The target was cellulose synthase from Burkholderiales.

Target sequence: MLRALADEFDTQLGVPELRALMSRIGARFARAKPLGPCATLDDVELALNRVWAALDWGWAEIADLSEHLSVRHFCAPLEGAFGANGAVWASAFLEGVYQRWFADLGAGDQLALRQVEPPPAIDVGGVAKTYYEFQLAR

Starting minibinder sequence: SILAAIAILLSMVMFFAHIGAPDEFKEYVDSLAKKGKISSEYAEKLHEILEKQVKANKMDPKEKKEGLEEVKKLMEELLKKVKEEENQ

Structure prediction before any mutation:
Amino acid sequence: MLRALADEFDTQLGVPELRALMSRIGARFARAKPLGPCATLDDVELALNRVWAALDWGWAEIADLSEHLSVRHFCAPLEGAFGANGAVWASAFLEGVYQRWFADLGAGDQLALRQVEPPPAIDVGGVAKTYYEFQLAR
Amino acid sequence: SILAAIAILLSMVMFFAHIGAPDEFKEYVDSLAKKGKISSEYAEKLHEILEKQVKANKMDPKEKKEGLEEVKKLMEELLKKVKEEENQ
Repeated sequence: MLRALADEFDTQLGVPELRALMSRIGARFARAKPLGPCATLDDVELALNRVWAALDWGWAEIADLSEHLSVRHFCAPLEGAFGANGAVWASAFLEGVYQRWFADLGAGDQLALRQVEPPPAIDVGGVAKTYYEFQLAR
Repeated sequence: SILAAIAILLSMVMFFAHIGAPDEFKEYVDSLAKKGKISSEYAEKLHEILEKQVKANKMDPKEKKEGLEEVKKLMEELLKKVKEEENQ
């Protein structure tokens, strides 16, 4: 019921304002749940996935590519909570979380984390799964 | 429409209660009321629903079902009230 109504975009609330709110909330969430000291990207991935597992919010995979870090977040329940249209702005929550966590790990506020379009359809266990992708770069 | 806006805000109640950020949601709702985007009466009801959702999330499994059913009823009552007032 709430999901079906939430699929109707409401211009009264405004997408840019919703994305800004969600990003701010994500940053606050990250500050409240610090990852602790991490020596490697594998340490970072394990630490952040302990947070997500505790909430049943899926998991993330980090890849160190030559020009940026890539973060893919699988099985976050954003589409179920807000519908397909709502997940577009609600994913800014994850953007804010990852931006704050990486800044606190030593990347500083000078690196930008931005959401990118994922590749077309990814199949996990015979079922296409939604994931969100972010890139941390200068 | 106000009805669509309240439905989105109710989904946000569930989300913000789940991630442990109820104060941030309350601040956002209060800002909407100050801008005239929603009535202060709707804002107060959203605060109540959020508080009850946060409480229900912390209940033991035996009591949690009843707490969640109360929250669902309050959400349905608010949506019904909003729908009726929008048709006036």

All structures and changes in binding described here were computed, and none was checked by measurement.

The first step, I8R+I19F+K37Y, was strongly disfavored by the calculation. In the starting binder, I8 and I19 of the first helix lay against hydrophobic target residues, I8 against L13 and W89, and I19 against F29 and F93. The binder's loop residue K37 only grazed target Q12. The variant could not be placed reliably on the target. A charged arginine in a nonpolar patch was a plausible cause, though the bulkier F19 may also have contributed.

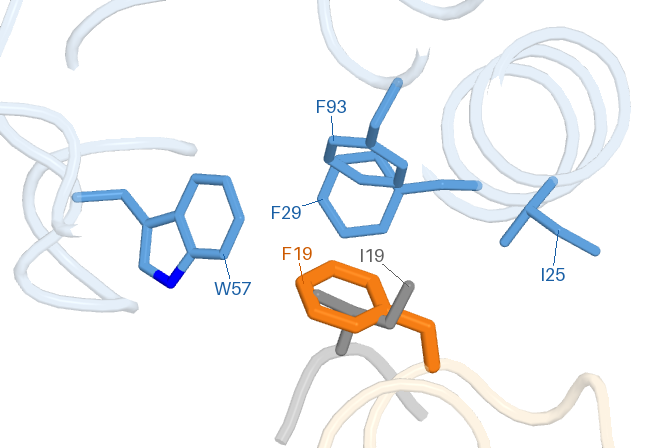
Binder substitution I19F near target I25, F29, W57 and F93, with the old side chain in gray, the new one in orange and target residues in blue. Here and below, any dashes link polar atoms that lie close in one sampled model; a bond that most other predictions lack is treated as absent in the text.

Step 2 introduced S11P+E24D, and computed binding went up sharply. In the binder's first helix, P11 rested on target F82 as serine had. In the second helix, the shorter D24 kept glutamate's contact with target I25 and its salt bridge to R28. Binder H18 meanwhile lost its hydrogen bond and packing with target W57 and leaned on L55. These modest differences did not explain so large a gain. Both substitutions were carried forward in the best design so far.

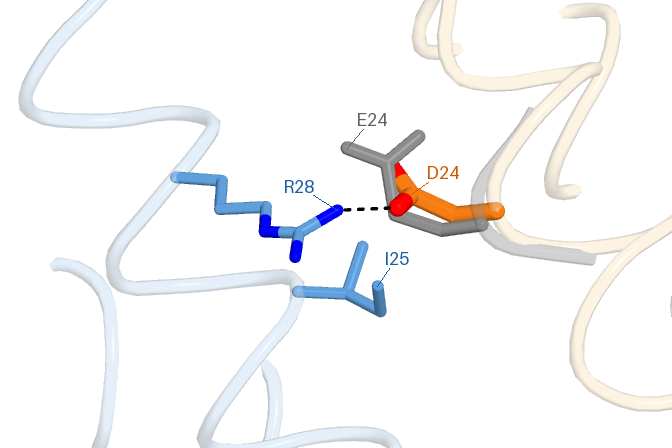
Binder substitution E24D beside target I25 and R28.

I2T+F15Y+F16N, in step 3, was predicted to impair binding severely. Binder I2 had hardly reached target Q12, but F15 had nestled among target M22, W57, F82 and F93, and F16 had covered target L21 and I25. No dependable binding mode emerged. Adding a hydroxyl to one ring and replacing the other with a small amide probably put polar groups where they could not make up for lost hydrogen bonds to water.

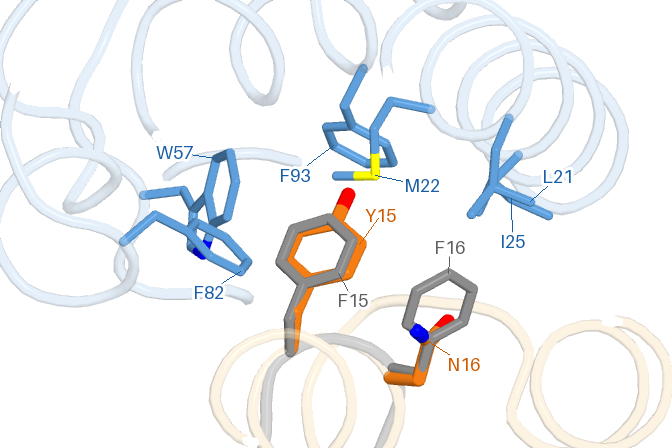
Binder F15Y+F16N laid onto the earlier design's pose, with target L21, M22, I25, W57, F82 and F93.

With P11V+F16M+E76Y in step 4, computed binding fell steeply. Binder P11 had touched target F82, and F16 target L21 and I25, while E76 in the fourth helix had no lasting partner. The variant's placement was uncertain, leaving no new contacts to interpret. Valine and methionine are both nonpolar, so shape may have mattered as well as hydrophobicity.

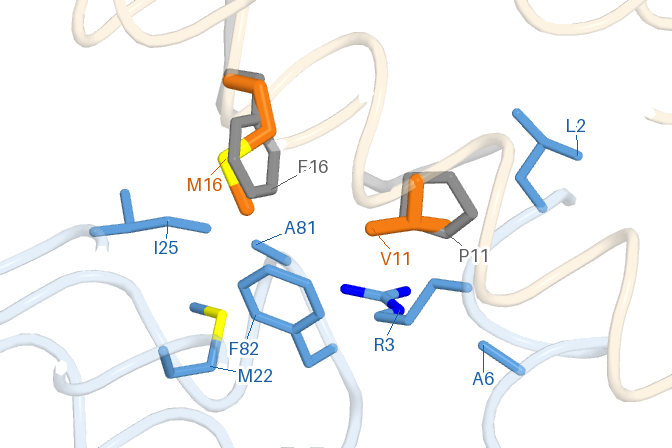
Binder P11V+F16M with target residues including M22, I25, A81 and F82.

The calculation disfavored step 5, A5V+E27Y+K37L. Binder V5 kept alanine's contact with target L13 but not with Q12. In the binder's loop, L37 met target F9, replacing a backbone hydrogen bond between K37 and target Q12, while position 27 stayed off the interface. Binder H18 regained contact with target W57, but binder L32 lost target L13. The new nonpolar contacts apparently did not repay the losses around target Q12 and L13.

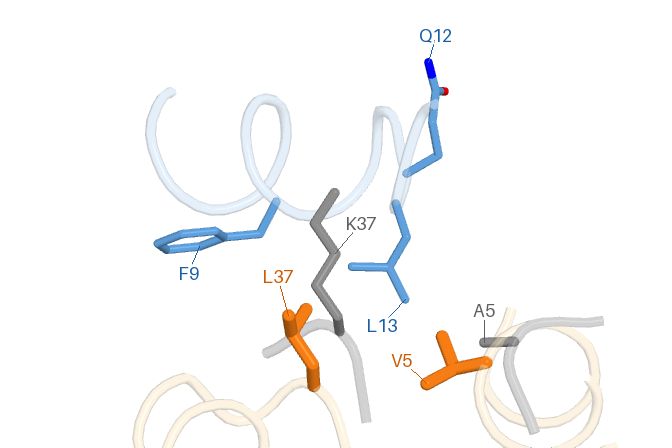
Binder A5V+K37L near target F9, Q12 and L13.

Step 6 tried L9F+F15K+L79F, which was heavily disfavored by the calculation. Binder L9 and L79 had contacted target L13 and L5, respectively, and the variant had no trustworthy bound arrangement. F15K was the likeliest culprit, since it offered a charge to the pocket lined by target M22, W57, F82 and F93, but the two new phenylalanines could not be ruled out.

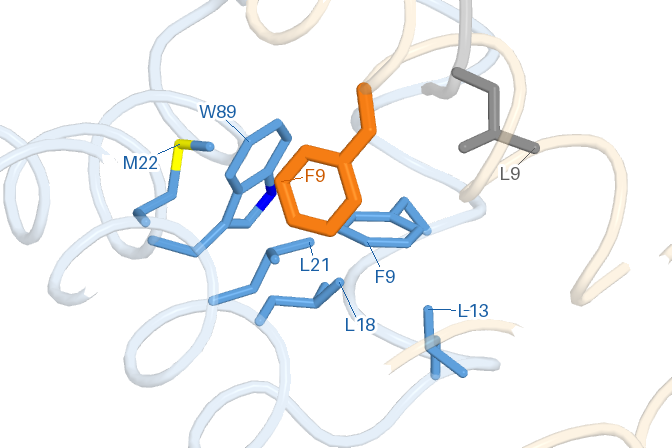
Binder L9F among target F9, L13, L18, L21, M22 and W89.

A5I+H18Q+A21L, in step 7, was predicted to improve binding. The binder's loop residue A21 had only brushed target I25, whereas leucine reached target R28 and F29, plausibly extending the buried surface. Binder Q18 kept the hydrogen bond to the backbone of target L55 and added packing and a hydrogen bond with W57, as suits an amide that can both donate and accept. Binder I5 retained target L13, although positions 5 and 37 both lost their hold on target Q12. All three substitutions joined the best design so far, with their separate contributions unresolved.

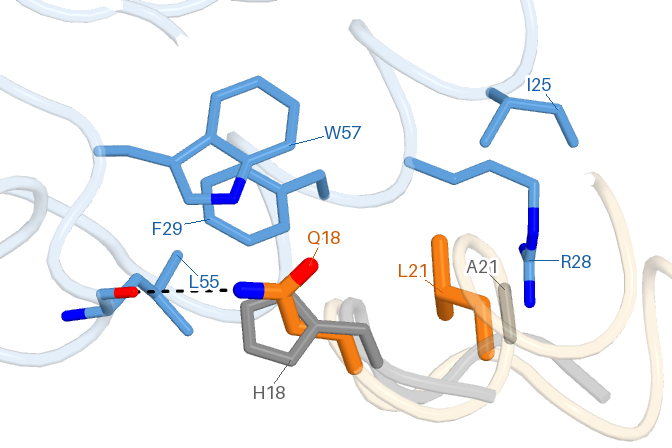
Binder H18Q+A21L with target I25, R28, F29, L55 and W57.

In step 8, A7L+M12Q sent computed binding far down. Binder A7 had sat against target F9, and M12 against target F82 and W89. The variant could not be positioned with confidence. Glutamine is close to methionine in length, so its polarity beside two aromatic rings was a more likely problem than its size, though leucine at position 7 might also have crowded the interface.

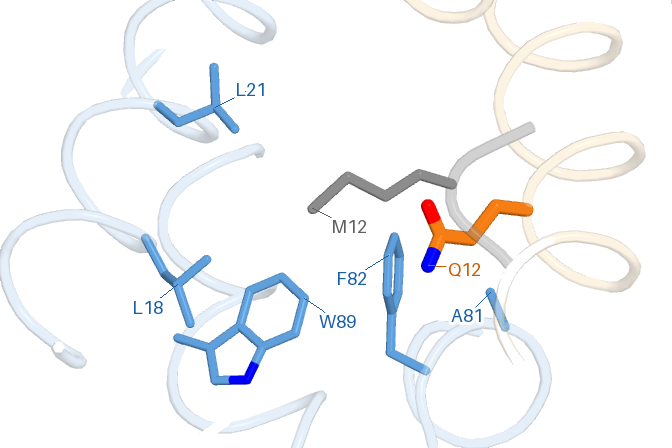
Binder M12Q near target L18, L21, A81, F82 and W89.

Step 9, I8V+M12S, was predicted to impair binding greatly. Binder I8 had spanned target F9, L13 and W89, but V8 made no persistent contact. Binder S12 lost target W89 and scarcely reached F82. The binder also shifted, separating its A4 from target F9 and its D24 from target I25. Shrinking two side chains on neighboring helical turns probably removed packing that had held the helix in place.

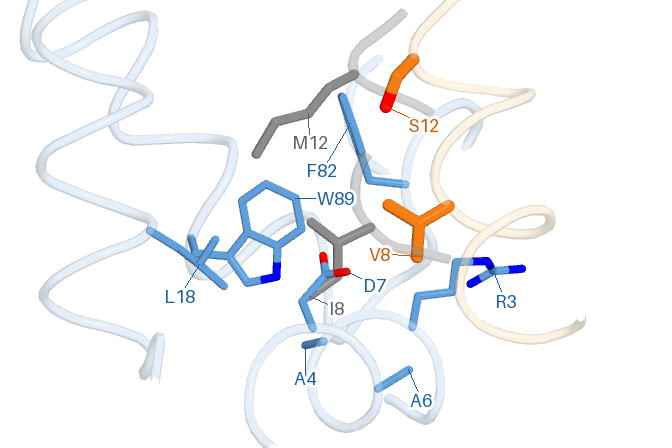
Binder I8V+M12S with target residues including A6, L18, F82 and W89.

L3Y+E66K left computed binding essentially unchanged in step 10. Binder Y3 lay against target F9 as leucine had, and position 66 in the fourth helix stayed clear of the target with either charge. Binder A4 lost its contact with target F9. Both substituted sites seemed tolerant, but neither change was kept.

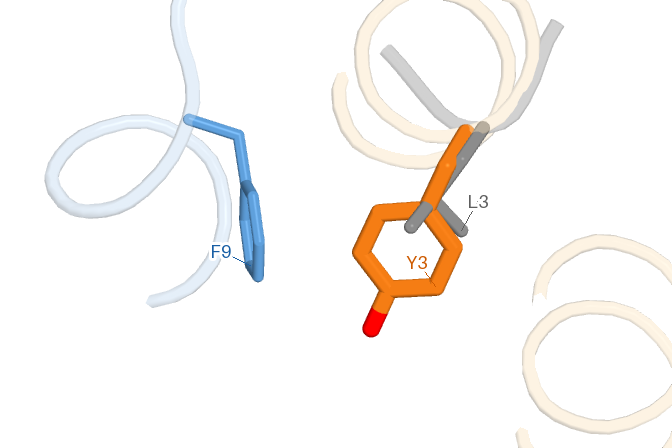
Binder L3Y beside target F9.

Step 11 brought I8H+F15L, and computed binding went down. Binder H8 retained target F9 and picked up A6 but gave up L13 and W89. Binder L15 still touched target W57 and F82 but no longer reached M22 or F93. A more polar residue at one site and a smaller one at the other seemed to leave the hydrophobic surface only partly covered.

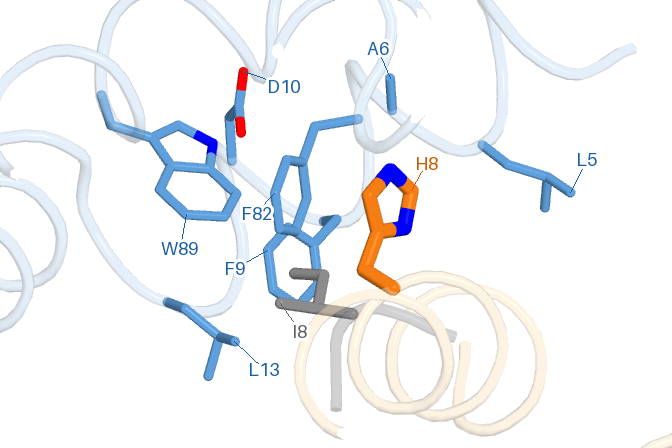
Binder I8H with target residues including A6, F9, L13 and W89.

For A4R+M12G, in step 12, the calculation predicted a large loss of binding. Binder A4 had fitted against target F9 and Q12, and M12 against target F82 and W89. No reliable complex was obtained. Glycine removes the side chain and tends to destabilize helices, while arginine may have been too large for alanine's place. Like the glutamine and serine variants, this one suggested that position 12 needed nonpolar bulk.

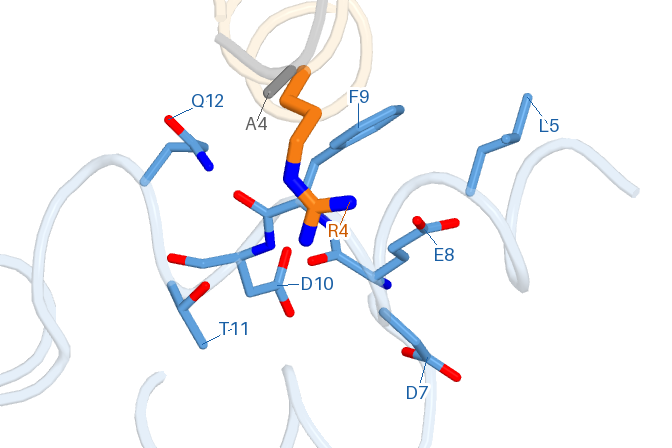
Binder A4R laid onto the earlier design's pose, with target residues including E8, F9 and Q12.

A4M+F16L+D24A, in step 13, was disfavored by the calculation. Binder M4 kept target F9 but lost Q12, and L16 preserved the contact with target I25. Binder A24 still touched target R28 but lost the salt bridge and target I25. As the binder moved, its E27 paired with target R28, its M12 traded target W89 for M22, its I19 reached target W57, and its Q18 lost the hydrogen bond to target L55. The replacement salt bridge apparently could not make up for the disturbed contacts.

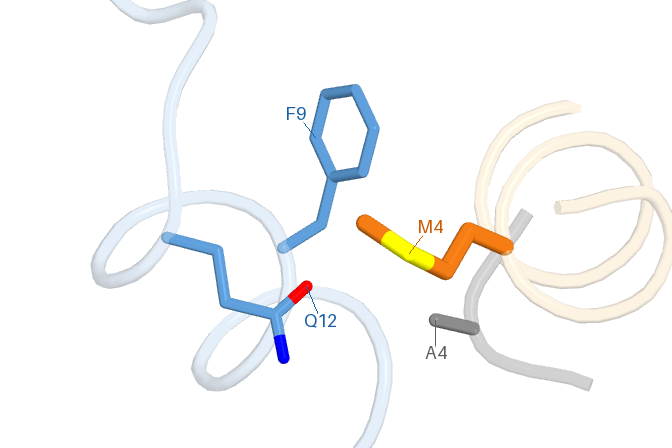
Binder A4M next to target F9 and Q12.

Step 14 combined I19R+D24E, and computed binding dropped sharply. Binder I19 had been seated against target F29 and F93, and D24 paired with target R28. The variant's position on the target was unresolved. Burying arginine in that aromatic patch was probably costly, although the return to glutamate may have added to the loss.

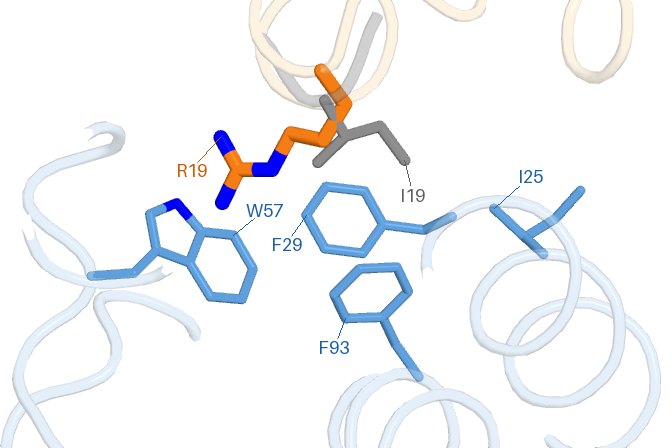
Binder I19R laid onto the earlier design's pose, with target I25, F29, W57 and F93.

In step 15, Q18H+L21A+D24E restored three starting residues and was strongly disfavored by the calculation. Binder H18 made the same contacts with target L55 and W57 as glutamine had. Binder A21, however, lost target R28 and F29, and E24 touched target I25 and R28 without forming the salt bridge. This pointed to positions 21 and 24, which shared target R28 as a partner, without isolating either.

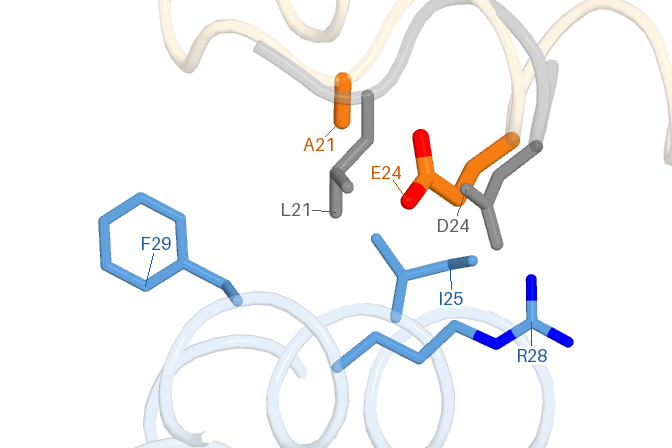
Binder L21A+D24E with target I25, R28 and F29.

I8V+I19F, in step 16, was predicted to weaken binding by a wide margin. Binder V8 held target F9 and W89 but exchanged L13 for A6. Binder F19 kept target F29 and F93 and spread onto L55 and W57, while binder Q18 lost its hydrogen bonds to those same residues. The larger ring may have displaced its neighbor. New contacts from binder A7 to target L5 and from binder L21 to target I25 did not rescue the design, so more packing did not guarantee a better prediction.

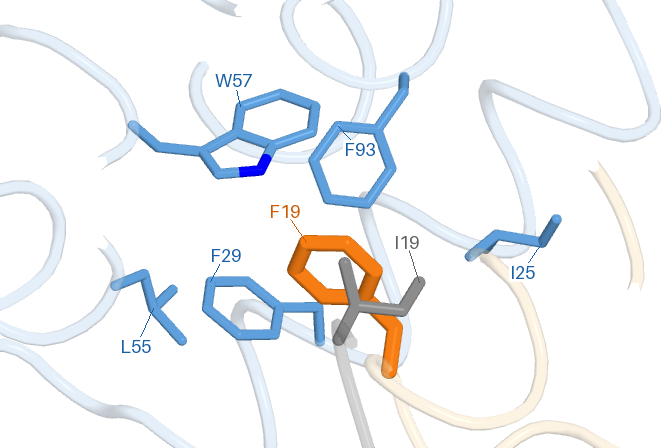
Binder I19F among target I25, F29, L55, W57 and F93.

Step 17 tested A7I+I19L, and computed binding went far down. Binder I7 added target L5 to alanine's contact with F9, and L19 met target F29 and F93 as isoleucine had. Binder Q18, though, lost its hydrogen bond and packing with target W57. Leucine's different branching may have disturbed that neighbor, or I7 may have nudged the helix, but the contacts only partly explained the size of the drop.

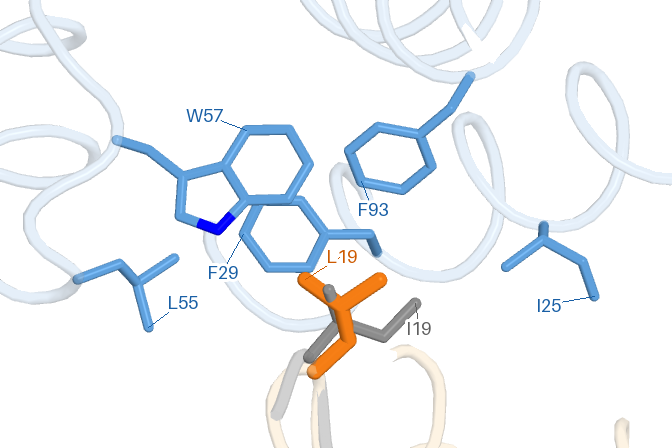
Binder I19L among target I25, F29, L55, W57 and F93.

With A7K+P11S+G67A in step 18, predicted binding stayed about level. Binder K7 gave up target F9, while S11 kept target F82 and added a hydrogen bond to the backbone of A81. Binder position 67 remained away from the interface. The loss and gain may have offset each other, or both may have been minor. Proline thus appeared dispensable in this setting, but the substitutions were not retained.

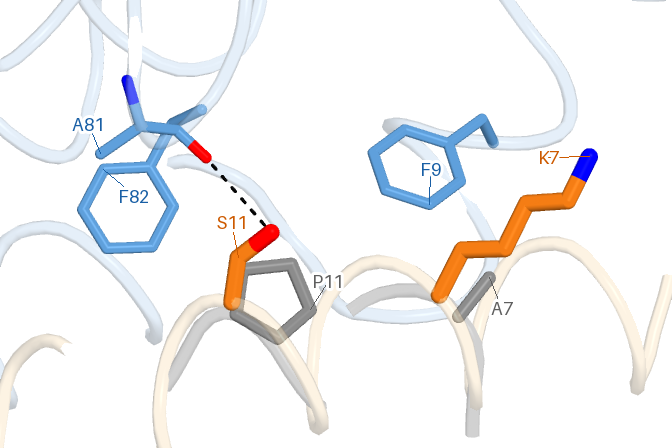
Binder A7K+P11S near target F9, A81 and F82.

The best design overall was the one from step 7, which carried A5I+S11P+H18Q+A21L+E24D. Its interface was modelled with confidence, and it was predicted to bind far better than the start.

Final sequence: SILAIIAILLPMVMFFAQIGLPDDFKEYVDSLAKKGKISSEYAEKLHEILEKQVKANKMDPKEKKEGLEEVKKLMEELLKKVKEEENQ

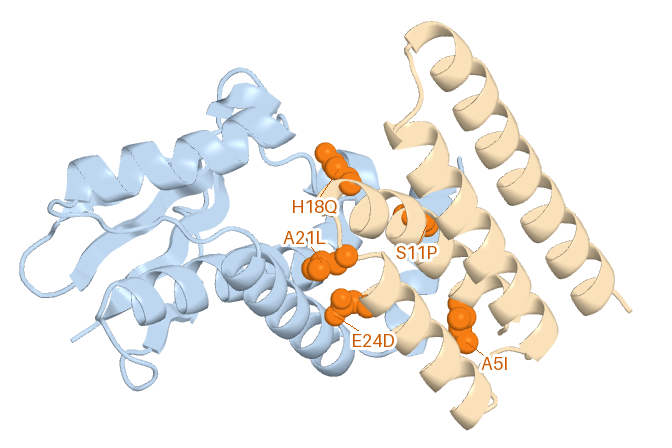
The whole final complex, with the target in pale blue, the binder in pale orange and side chains that differ from the start as orange spheres.

The predictions favored a binder whose first helix presented a closely fitted hydrophobic face: I8 against target F9, L13 and W89; M12 against target F82 and W89; F15 among target M22, W57, F82 and F93; F16 against target I25; and I19 against target F29 and F93. Around that face, they favored a hydrogen-bonding side chain such as glutamine at binder position 18 for target L55 and W57, leucine at 21 to cover target R28 and F29, and aspartate at 24 to pair with target R28. Binder positions 3, 66 and 67 appeared tolerant, and position 11 accepted proline or serine.

The calculation disfavored designs with charged, polar or smaller residues on the hydrophobic face, a differently shaped side chain at binder position 19, or a bulkier nonpolar one at 7. It also disfavored those that cost binder Q18 its hydrogen bonds or position 24 its salt bridge. Because substitutions always came in groups, these preferences for individual positions remained inferences.